The target is a Crp/Fnr family transcriptional regulator from Salinicoccus.

Target sequence: MFVEYLSSMKVFEALNKEEISAIAEIAYHKNIEKDTHLFHMGEGMTNVYFVVKGNMKIYLIDEEDREQIINFLAKNEMFPHHAILRSDPYLANALSTENSEVVFIDKGTLKV

Starting minibinder sequence: SNHYNIFELVYLRFDRNLKRAYKILEEVLKEKGVTDPKLIKKIEDRVYTVQTYTDRPLTLKDVEKVVEELI

Here is the predicted structure of the unmutated complex.
């Protein structure tokens, strides 16, 4: 799998090769065309994502129906950060702003 | 579980960053004279949302932006 890519990520900088390999065994890849939603606010949060390439707009629609941009995520960024120990839904929408590639891990396989 | 300890560390980092962000928020709200408990809760929830989708600690500018959008 893509052990070398995972080992280059700042979030994993403290891990040894065996730990990185274990993560690589449960990680998945997905190509995402420009202007495609990865998930929507309110959906059950099943995955943690890492941007390999491209760009993700994170946004929500407020109570007055206005779009509020939370962030733009690019190469080597992980999201959402609360996912590991929480059962919240996704708190924002994620939309690709260009052809993108992500790695993701099913939350259910992250036993804490 | 040894293979999954990294995600506990990710959560602990998130928690630390969130506490820092709330400390910054407390100062910003004081400076702007925001005292309405319902508005404060709304701003706190938005700071939480912003931090969970930001792969770094929030800065003063990040927190100020949230406050300005909601007041």
């Amino acid at each position: 799998m893509f052990v070398e890519y995972l080992s280059s990520m700042k979030v994993f900088e403290a891990l040894n090769k065996e730990e990185i390999s274990a993560i690589a065994e449960i990680a998945y890849h997905k190509n995402i065309e420009k202007d495609t939603h990865l998930f929507h606010m309110g959906e059950g949060m099943t995955n943690v994502y890492f941007v390999v390439k491209g760009n993700m707009k994170i946004y929500l629609i407020d109570e007055e129906d206005r779009e509020q941009i939370i962030n733009f995520l690019a190469k080597n960024e992980m999201f959402p950060h609360h996912a590991i120990l929480r059962s919240d839904p996704y708190l924002a929408n994620a939309l690709s702003t260009e052809n993108s590639e992500v790695v993701f891990i099913d939350k259910g396989t992250l036993k804490v | 579980s040894n293979h999954y300890n990294i995600f506990e560390l990710v959560y602990l980092r998130f928690d630390r960053n969130l506490k820092r962000a709330y400390k910054i928020l407390e100062e910003v709200l004081k400076e702007k004279g925001v005292t309405d408990p319902k508005l404060i809760k709304k701003i706190e929830d938005r700071v939480y949302t912003v931090q969970t989708y930001t792969d770094r600690p929030l800065t003063l500018k990040d927190v100020e932006k949230v406050v300005e959008e909601l007041i």

All structures here are computer-generated, and every effect on binding is predicted from them rather than measured.

The first candidate combines N2A and Y53I and ranks level with the starting design, which remains the baseline. Binder Tyr53, on helix 2, sits among target Phe39, Ile58, Phe79, Pro80, Leu91 and Ala92 and hydrogen-bonds to Asn71 and the Leu91 backbone. Isoleucine packs only against target Ile58 and Ile70, yet this smaller nonpolar contact appears adequate. Binder Asn2, in a loop, merely grazes target Glu19, so alanine has little to lose there.

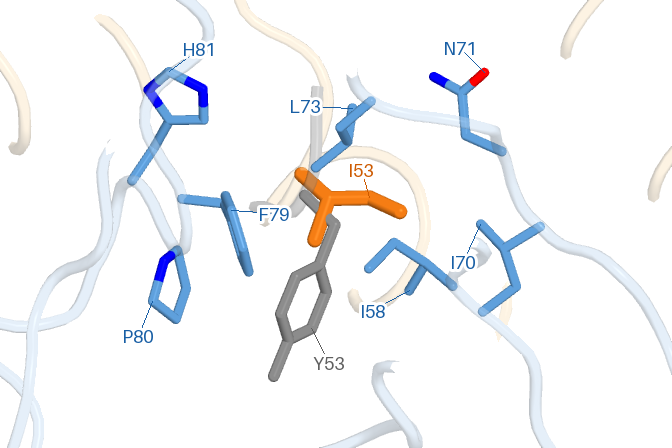
Y53I beside target Ile58, Ile70 and Pro80, with the old side chain in gray, the new one in orange and target residues in blue. Each close-up shows one of several predicted models, with close polar atoms joined by dashes; a bond that most other predictions lack is treated as absent in the text.

Pairing I6L with Y11M leaves the ranking essentially unchanged. Both sites lie on binder helix 1. Leu6 keeps the isoleucine's contact with target Leu15 and adds Phe12 and Ile23, while binder Phe7 loses target Phe12 and Phe50. Binder Met11 only skims the target loop in which Tyr11 rests against Leu85 and Arg86. Gains and losses may cancel, and neither mutation is kept.

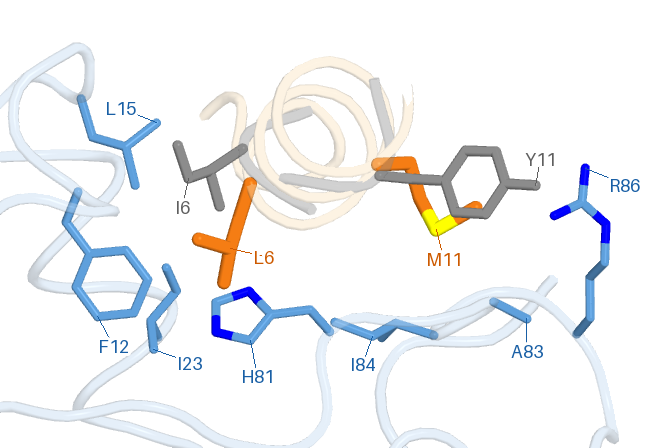
I6L and Y11M with target Phe12, Leu15, Ile23, Ile84 and Arg86.

Y53I alone ranks alongside the baseline and is set aside. Isoleucine again trades the tyrosine's broad contacts for target Ile58 and Ile70, and neighboring binder Thr52 loses side-chain hydrogen bonds to target His81 and His82. An aromatic ring is evidently not needed to match the starting design.

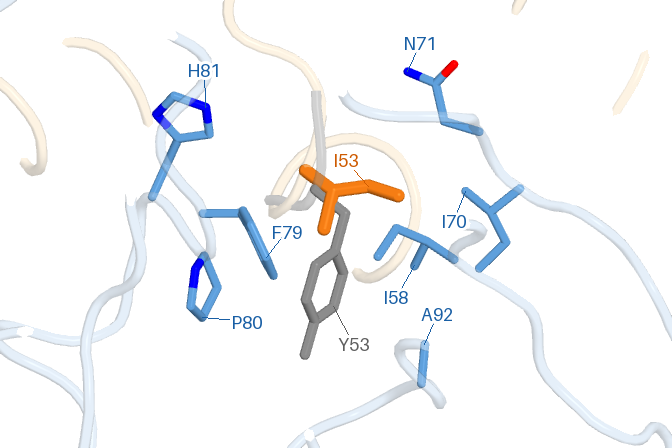
Y53I with target Ile58, Ile70, Phe79 and Ala92.

With R13N and Y53K, the candidate ranks far lower. It has no reliably predicted placement on the target, so its contacts cannot be read. Binder Arg13 has no lasting target contact in the baseline, whereas Tyr53 fills a largely hydrophobic pocket. The cost of burying a lysine charge there is the likelier cause, although the pair does not isolate it.

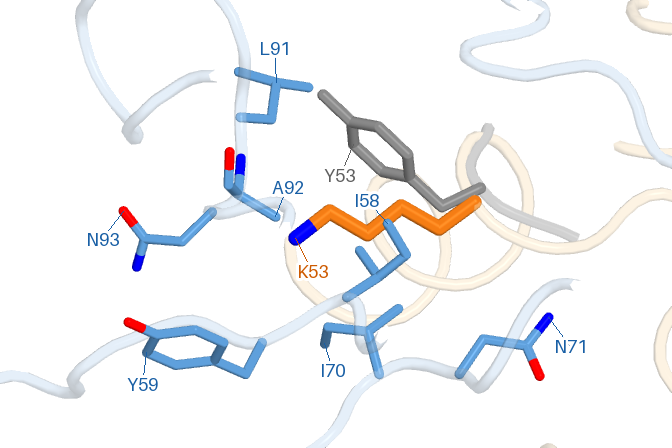
Y53K laid onto the baseline pose, near target Ile58, Ile70, Leu91 and Ala92.

H3I together with T52S ranks higher and becomes the baseline. On helix 1, binder His3 only brushes target Ala22 and Ile23, while Ile3 settles against Ala22 and Ile26, a nonpolar helical surface suited to an aliphatic side chain. On helix 2, binder Ser52 preserves the threonine's hydrogen bonds to target His81 and His82. Binder Val10 also gains target Ile84, and binder Tyr53 gains target His82. The added packing may explain the rise, but neither mutation can be credited separately.

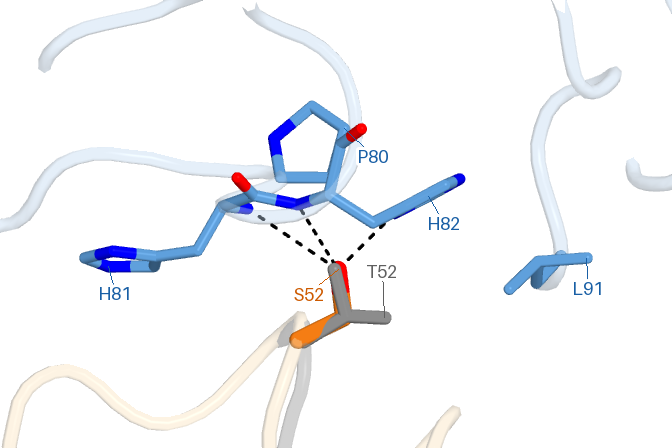
T52S with target Pro80, His81, His82 and Leu91.

The candidate carrying E8F and R13K ranks about the same and is not adopted. Binder position 8 lies against target Leu85 as either glutamate or phenylalanine, so the ring finds no new partner. At binder position 13, also on helix 1, neither arginine nor lysine engages the target consistently.

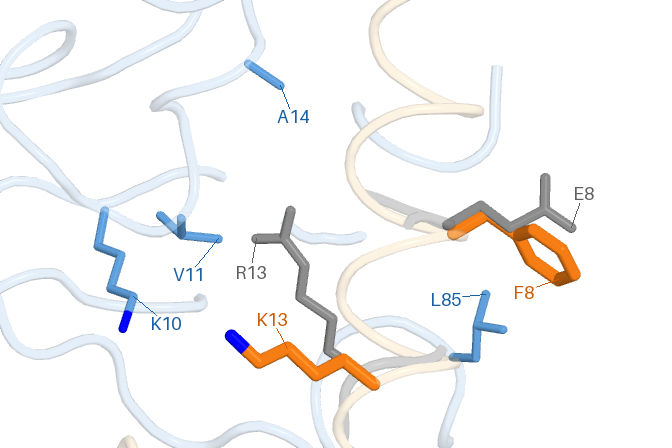
E8F and R13K with target Lys10, Val11, Ala14 and Leu85.

V50E ranks lower than the baseline. This helix 2 position contacts target Ile70 before and after, while binder Val10 loses target Ile84. A carboxylate beside isoleucine probably gives up some hydration without gaining a polar partner, a cost that valine avoids.

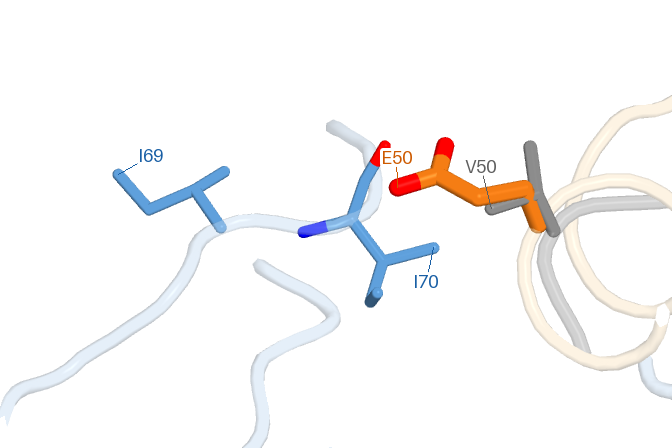
V50E next to target Ile69 and Ile70.

The single mutation Y53Q ranks far lower. Glutamine touches target Ile58, Ile70 and Pro80 and keeps the backbone hydrogen bond to Asn71, but gives up the tyrosine's contacts with Phe39, Phe79, His82, Leu91 and Ala92. Binder Ser52 also loses its side-chain bonds to the backbone of target His81 and His82. Because isoleucine suffers similar losses on the earlier baseline without penalty, a polar amide in a hydrophobic pocket is a better explanation than lost contact alone.

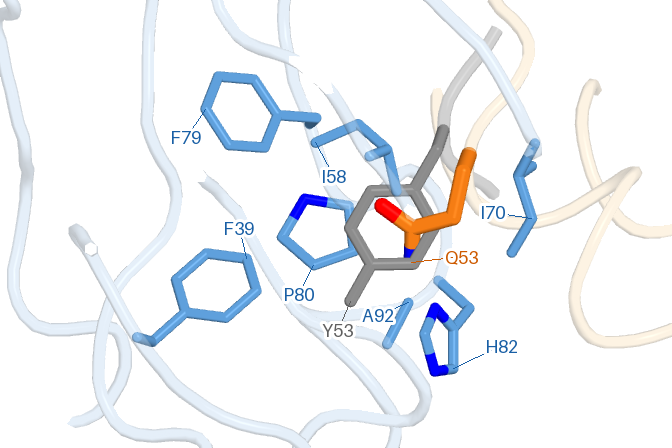
Y53Q among target Phe39, Ile58, Ile70, Phe79 and Pro80.

Introducing Y11D and D55P makes no appreciable difference to the rank, and the baseline stands. Where binder Tyr11 leans on target Leu85 and Arg86, Asp11 hydrogen-bonds to the backbone of Ala83, Ile84 and Leu85, and binder Asp15 forms a salt bridge with target Arg86. In the binder loop after helix 2, Pro55 meets target Leu73 and His81. It removes a like charge near target Glu77 but also the aspartate's hydrogen bonds to Met78 and His81. With binder Ser52 losing bonds too, the changes may offset one another.

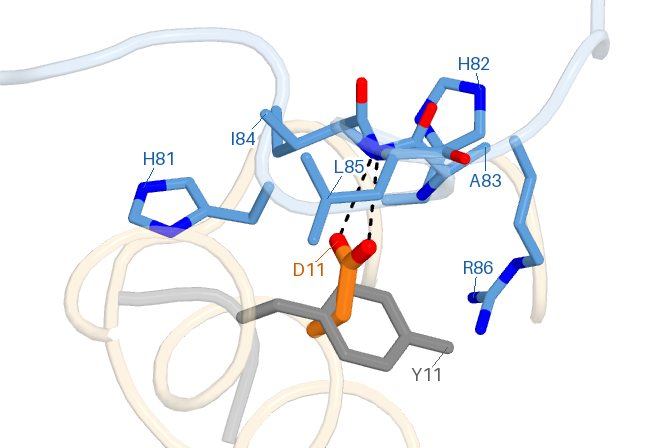
Y11D along the target loop from His81 to Arg86.

V10I ranks higher and is carried forward. Binder Val10, on helix 1, contacts target Met78 and Ile84; isoleucine retains these and extends to Val11. The extra carbon plausibly fills this hydrophobic patch more completely, outweighing the lost contact between binder Tyr11 and target Leu85.

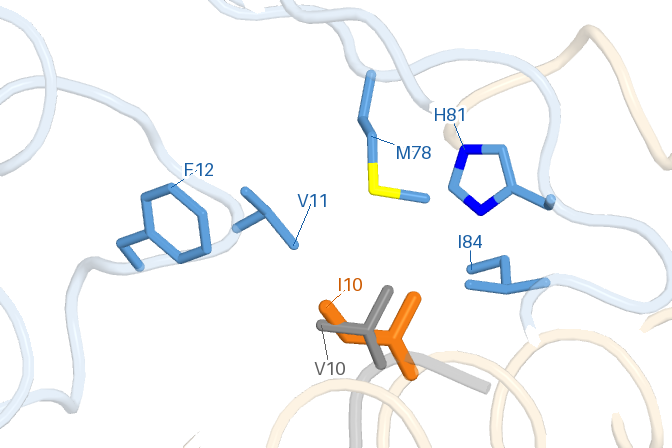
V10I with target Val11, Met78 and Ile84.

Combining Y11F and R46W gives a lower rank. Without the hydroxyl, binder position 11 loses its hydrogen bond to target Arg86 and shifts its packing to Ala83. On helix 2, binder Trp46 keeps the arginine's contact with target Leu60 and adds Asp62 and Gln68. Either the lost bond or a bulky ring beside polar residues could be responsible.

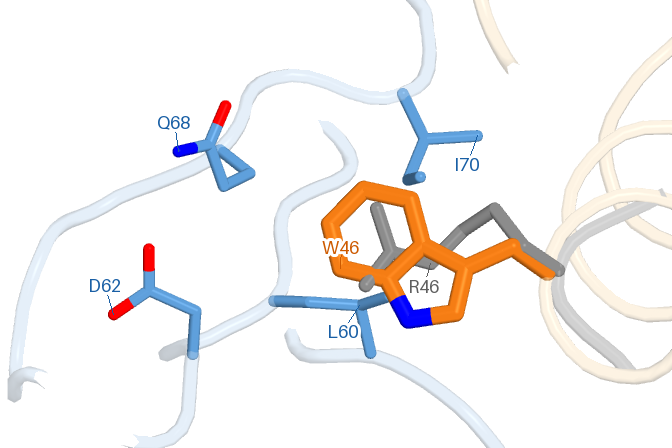
R46W with target Leu60, Asp62, Gln68 and Ile70.

With S52L, the design ranks far lower. Leucine keeps the main-chain hydrogen bond to target His81 and contacts Pro80, His82 and Leu91, but cannot make the serine's hydroxyl bonds to His81 and His82. Nearby, binder Tyr53 loses target His82, and binder Asp55 loses its bond to target His81. The larger side chain probably crowds a spot where helix 2 approaches the target loop closely.

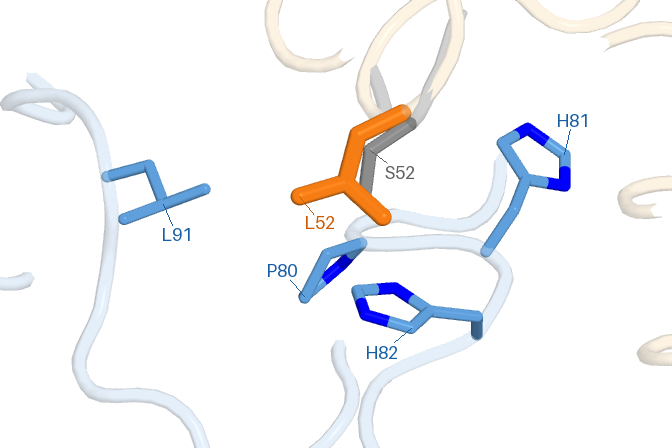
S52L beside target Pro80, His81, His82 and Leu91.

The I6E candidate ranks lower. Binder Ile6 lies against target Leu15, Glu19 and Ile23, of which glutamate retains only Leu15. Binder Asn2 and Ile3 pick up target Glu19, but Ile3 slips off target Ile26. A negative charge seems poorly suited to a mostly nonpolar surface with an acidic residue at its edge.

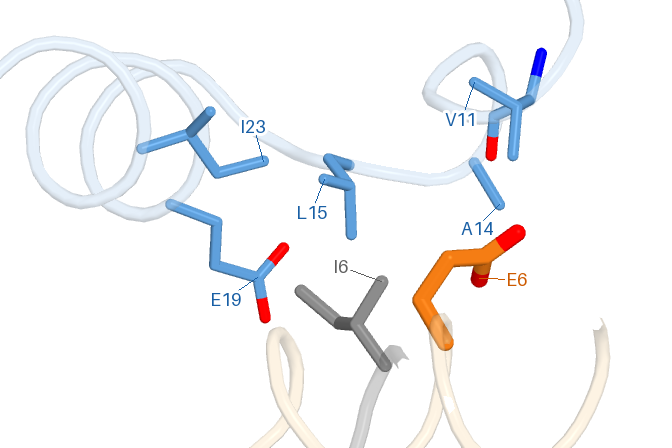
I6E with target Leu15, Glu19 and Ile23.

Y11D paired with Y53F ranks higher, and both enter the baseline. Binder Asp11 exchanges the tyrosine's hold on target Arg86 for packing against Ala83 and Ile84 and hydrogen bonds to the backbone of Ile84 and Leu85, whose amides suit a carboxylate. Target Arg86 now pairs with binder Asp15. Binder Phe53 stays among target Phe39, Ile58, Phe79, Pro80 and Ala92 but loses His82 and Leu91, and binder Thr54 and Asp55 lose hydrogen bonds. A purely nonpolar ring, the new loop contacts or both may help; neither mutation is tested alone.

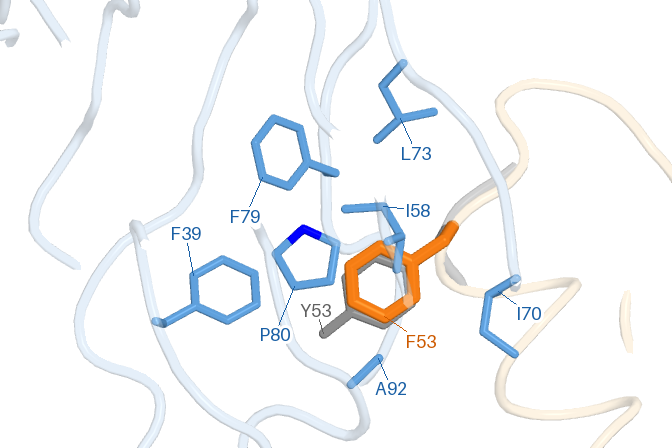
Y53F among target Phe39, Ile58, Phe79, Pro80 and Ala92.

Together, D11F and K42H rank lower. Binder Phe11 rests on target Leu85 and Arg86 but cannot reproduce the aspartate's bonds to the loop backbone, and binder Tyr4, Phe7 and Glu8 all lose target Leu85. On helix 2, binder Lys42 forms a salt bridge with target Glu63, whereas the shorter, mostly neutral histidine finds no stable partner. Each mutation removes a polar interaction, so either may contribute.

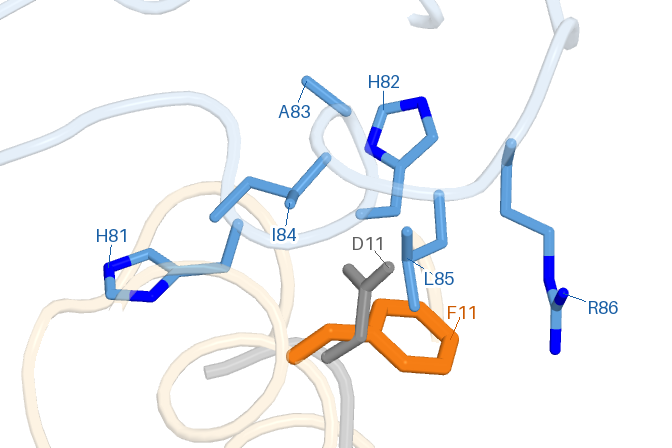
D11F with target Ala83, Ile84, Leu85 and Arg86.

The ranking holds steady with D55S and E69D, which are not retained. In this baseline, binder Asp55 simply rests against target His81 without hydrogen bonding, so serine's fainter contact probably sacrifices little. Binder position 69, on helix 3, has no persistent target contact with either acidic side chain.

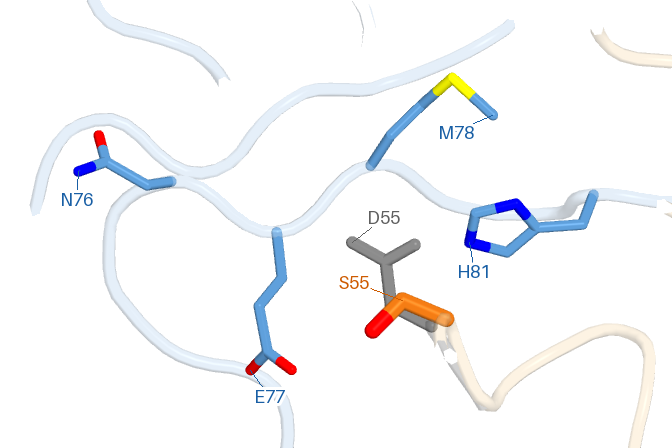
D55S near target Asn76, Glu77, Met78 and His81.

A candidate with Y4I and F53M ranks lower. Binder position 4 moves from target Leu85 to Leu110. Binder Met53 keeps target Phe39, Ile58 and Pro80 and adds Ile70, but loses Phe79 and Ala92, while the binder's Ser52 hydroxyl lets go of the backbone of target His81 and His82. A flexible chain may fill the pocket less well than phenylalanine, although an effect of Y4I cannot be excluded.

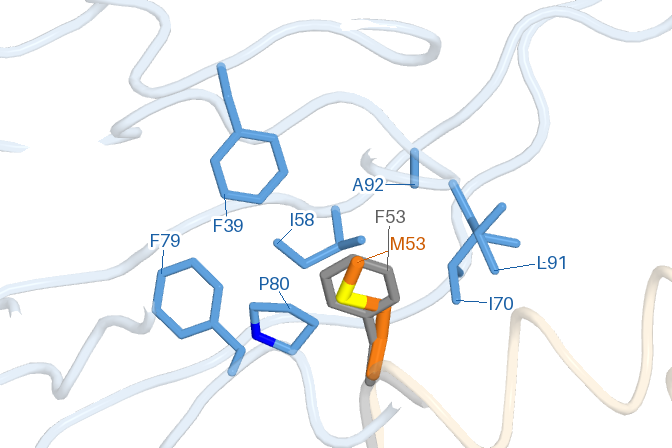
F53M among target Phe39, Ile58, Ile70, Phe79 and Ala92.

D11T with E69K ranks on a par with the baseline, which is unchanged. Binder Thr11 lacks the aspartate's hydrogen bonds and only grazes target Ile84, Leu85 and Arg86. Binder Lys69 makes marginal contact with target Gln68 and Ile69, where glutamate has no steady partner. The contacts do not explain the even result, but it suggests that the Asp11 bonds are dispensable.

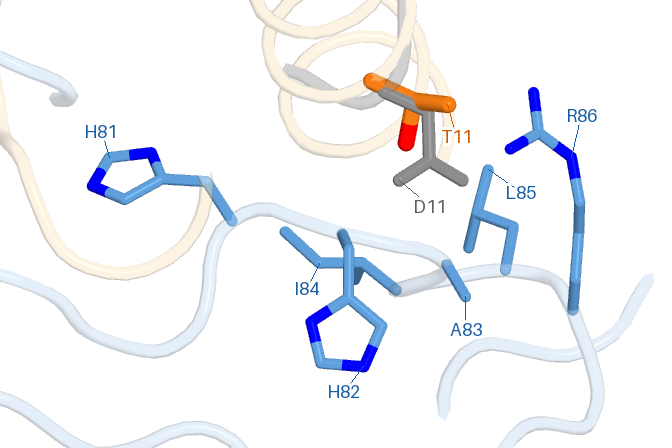
D11T with target Ala83, Ile84, Leu85 and Arg86.

Y4F and S52A yield much the same rank and are not carried forward. Binder position 4 contacts target Leu85 with or without its hydroxyl. Binder Ala52 loses the serine's side-chain hydrogen bonds but preserves the main-chain bond to target His81 and the packing against His82. Set beside the leucine result, this suggests that small size matters more at position 52 than a hydroxyl does.

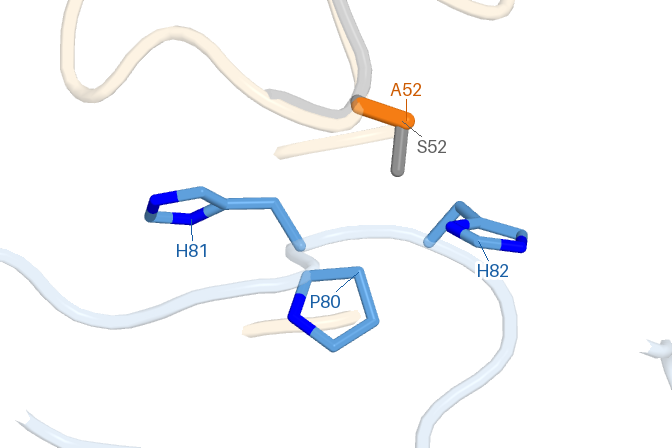
S52A beside target Pro80, His81 and His82.

The best design overall carries H3I, V10I, Y11D, T52S and Y53F. It ranks far higher than the starting design, and its interface is predicted with confidence.

Final sequence: SNIYNIFELIDLRFDRNLKRAYKILEEVLKEKGVTDPKLIKKIEDRVYTVQSFTDRPLTLKDVEKVVEELI

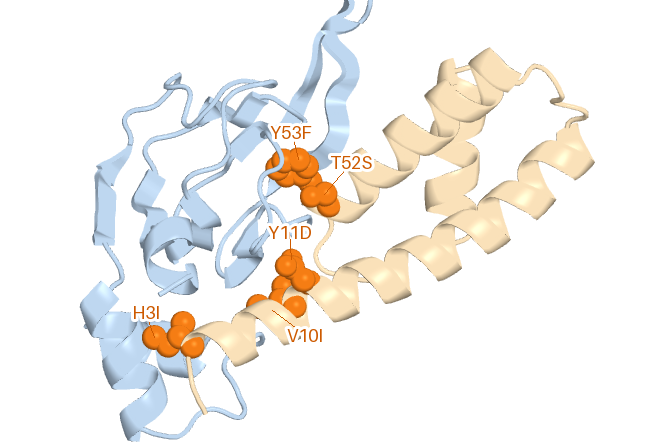
The final complex, with the target in pale blue, the binder in pale orange and the side chains that differ from the start as orange spheres.

The predictions favor a binder with a hydrophobic face on helix 1. Binder Ile3 and Ile6 cover the target surface formed by Phe12, Leu15, Ala22, Ile23 and Ile26, and binder Phe7, never mutated here, lies among target Phe12, Phe50, Ile84, Leu85, Ile105 and Leu110. Binder Ile10, against target Val11, Met78 and Ile84, is the only gain traced to a single mutation. At binder position 11, aspartate suits the backbone of the target loop and threonine appears tolerated, whereas both candidates with phenylalanine rank lower, each with a second mutation.

On binder helix 2, the predictions favor a small residue at position 52, next to target His81 and His82, and a nonpolar one at position 50, against target Ile70. Position 53 calls for a hydrophobic side chain, phenylalanine in the best design, in the target pocket lined by Phe39, Ile58, Phe79, Pro80 and Ala92. Salt bridges from binder Asp15 to target Arg86 and from binder Lys42 to target Glu63 accompany this packing, though their separate value is untested. The changes to avoid, for predicted binding, are bulk at position 52, a charged or strongly polar side chain at position 53, and acidic residues at positions 6 and 50.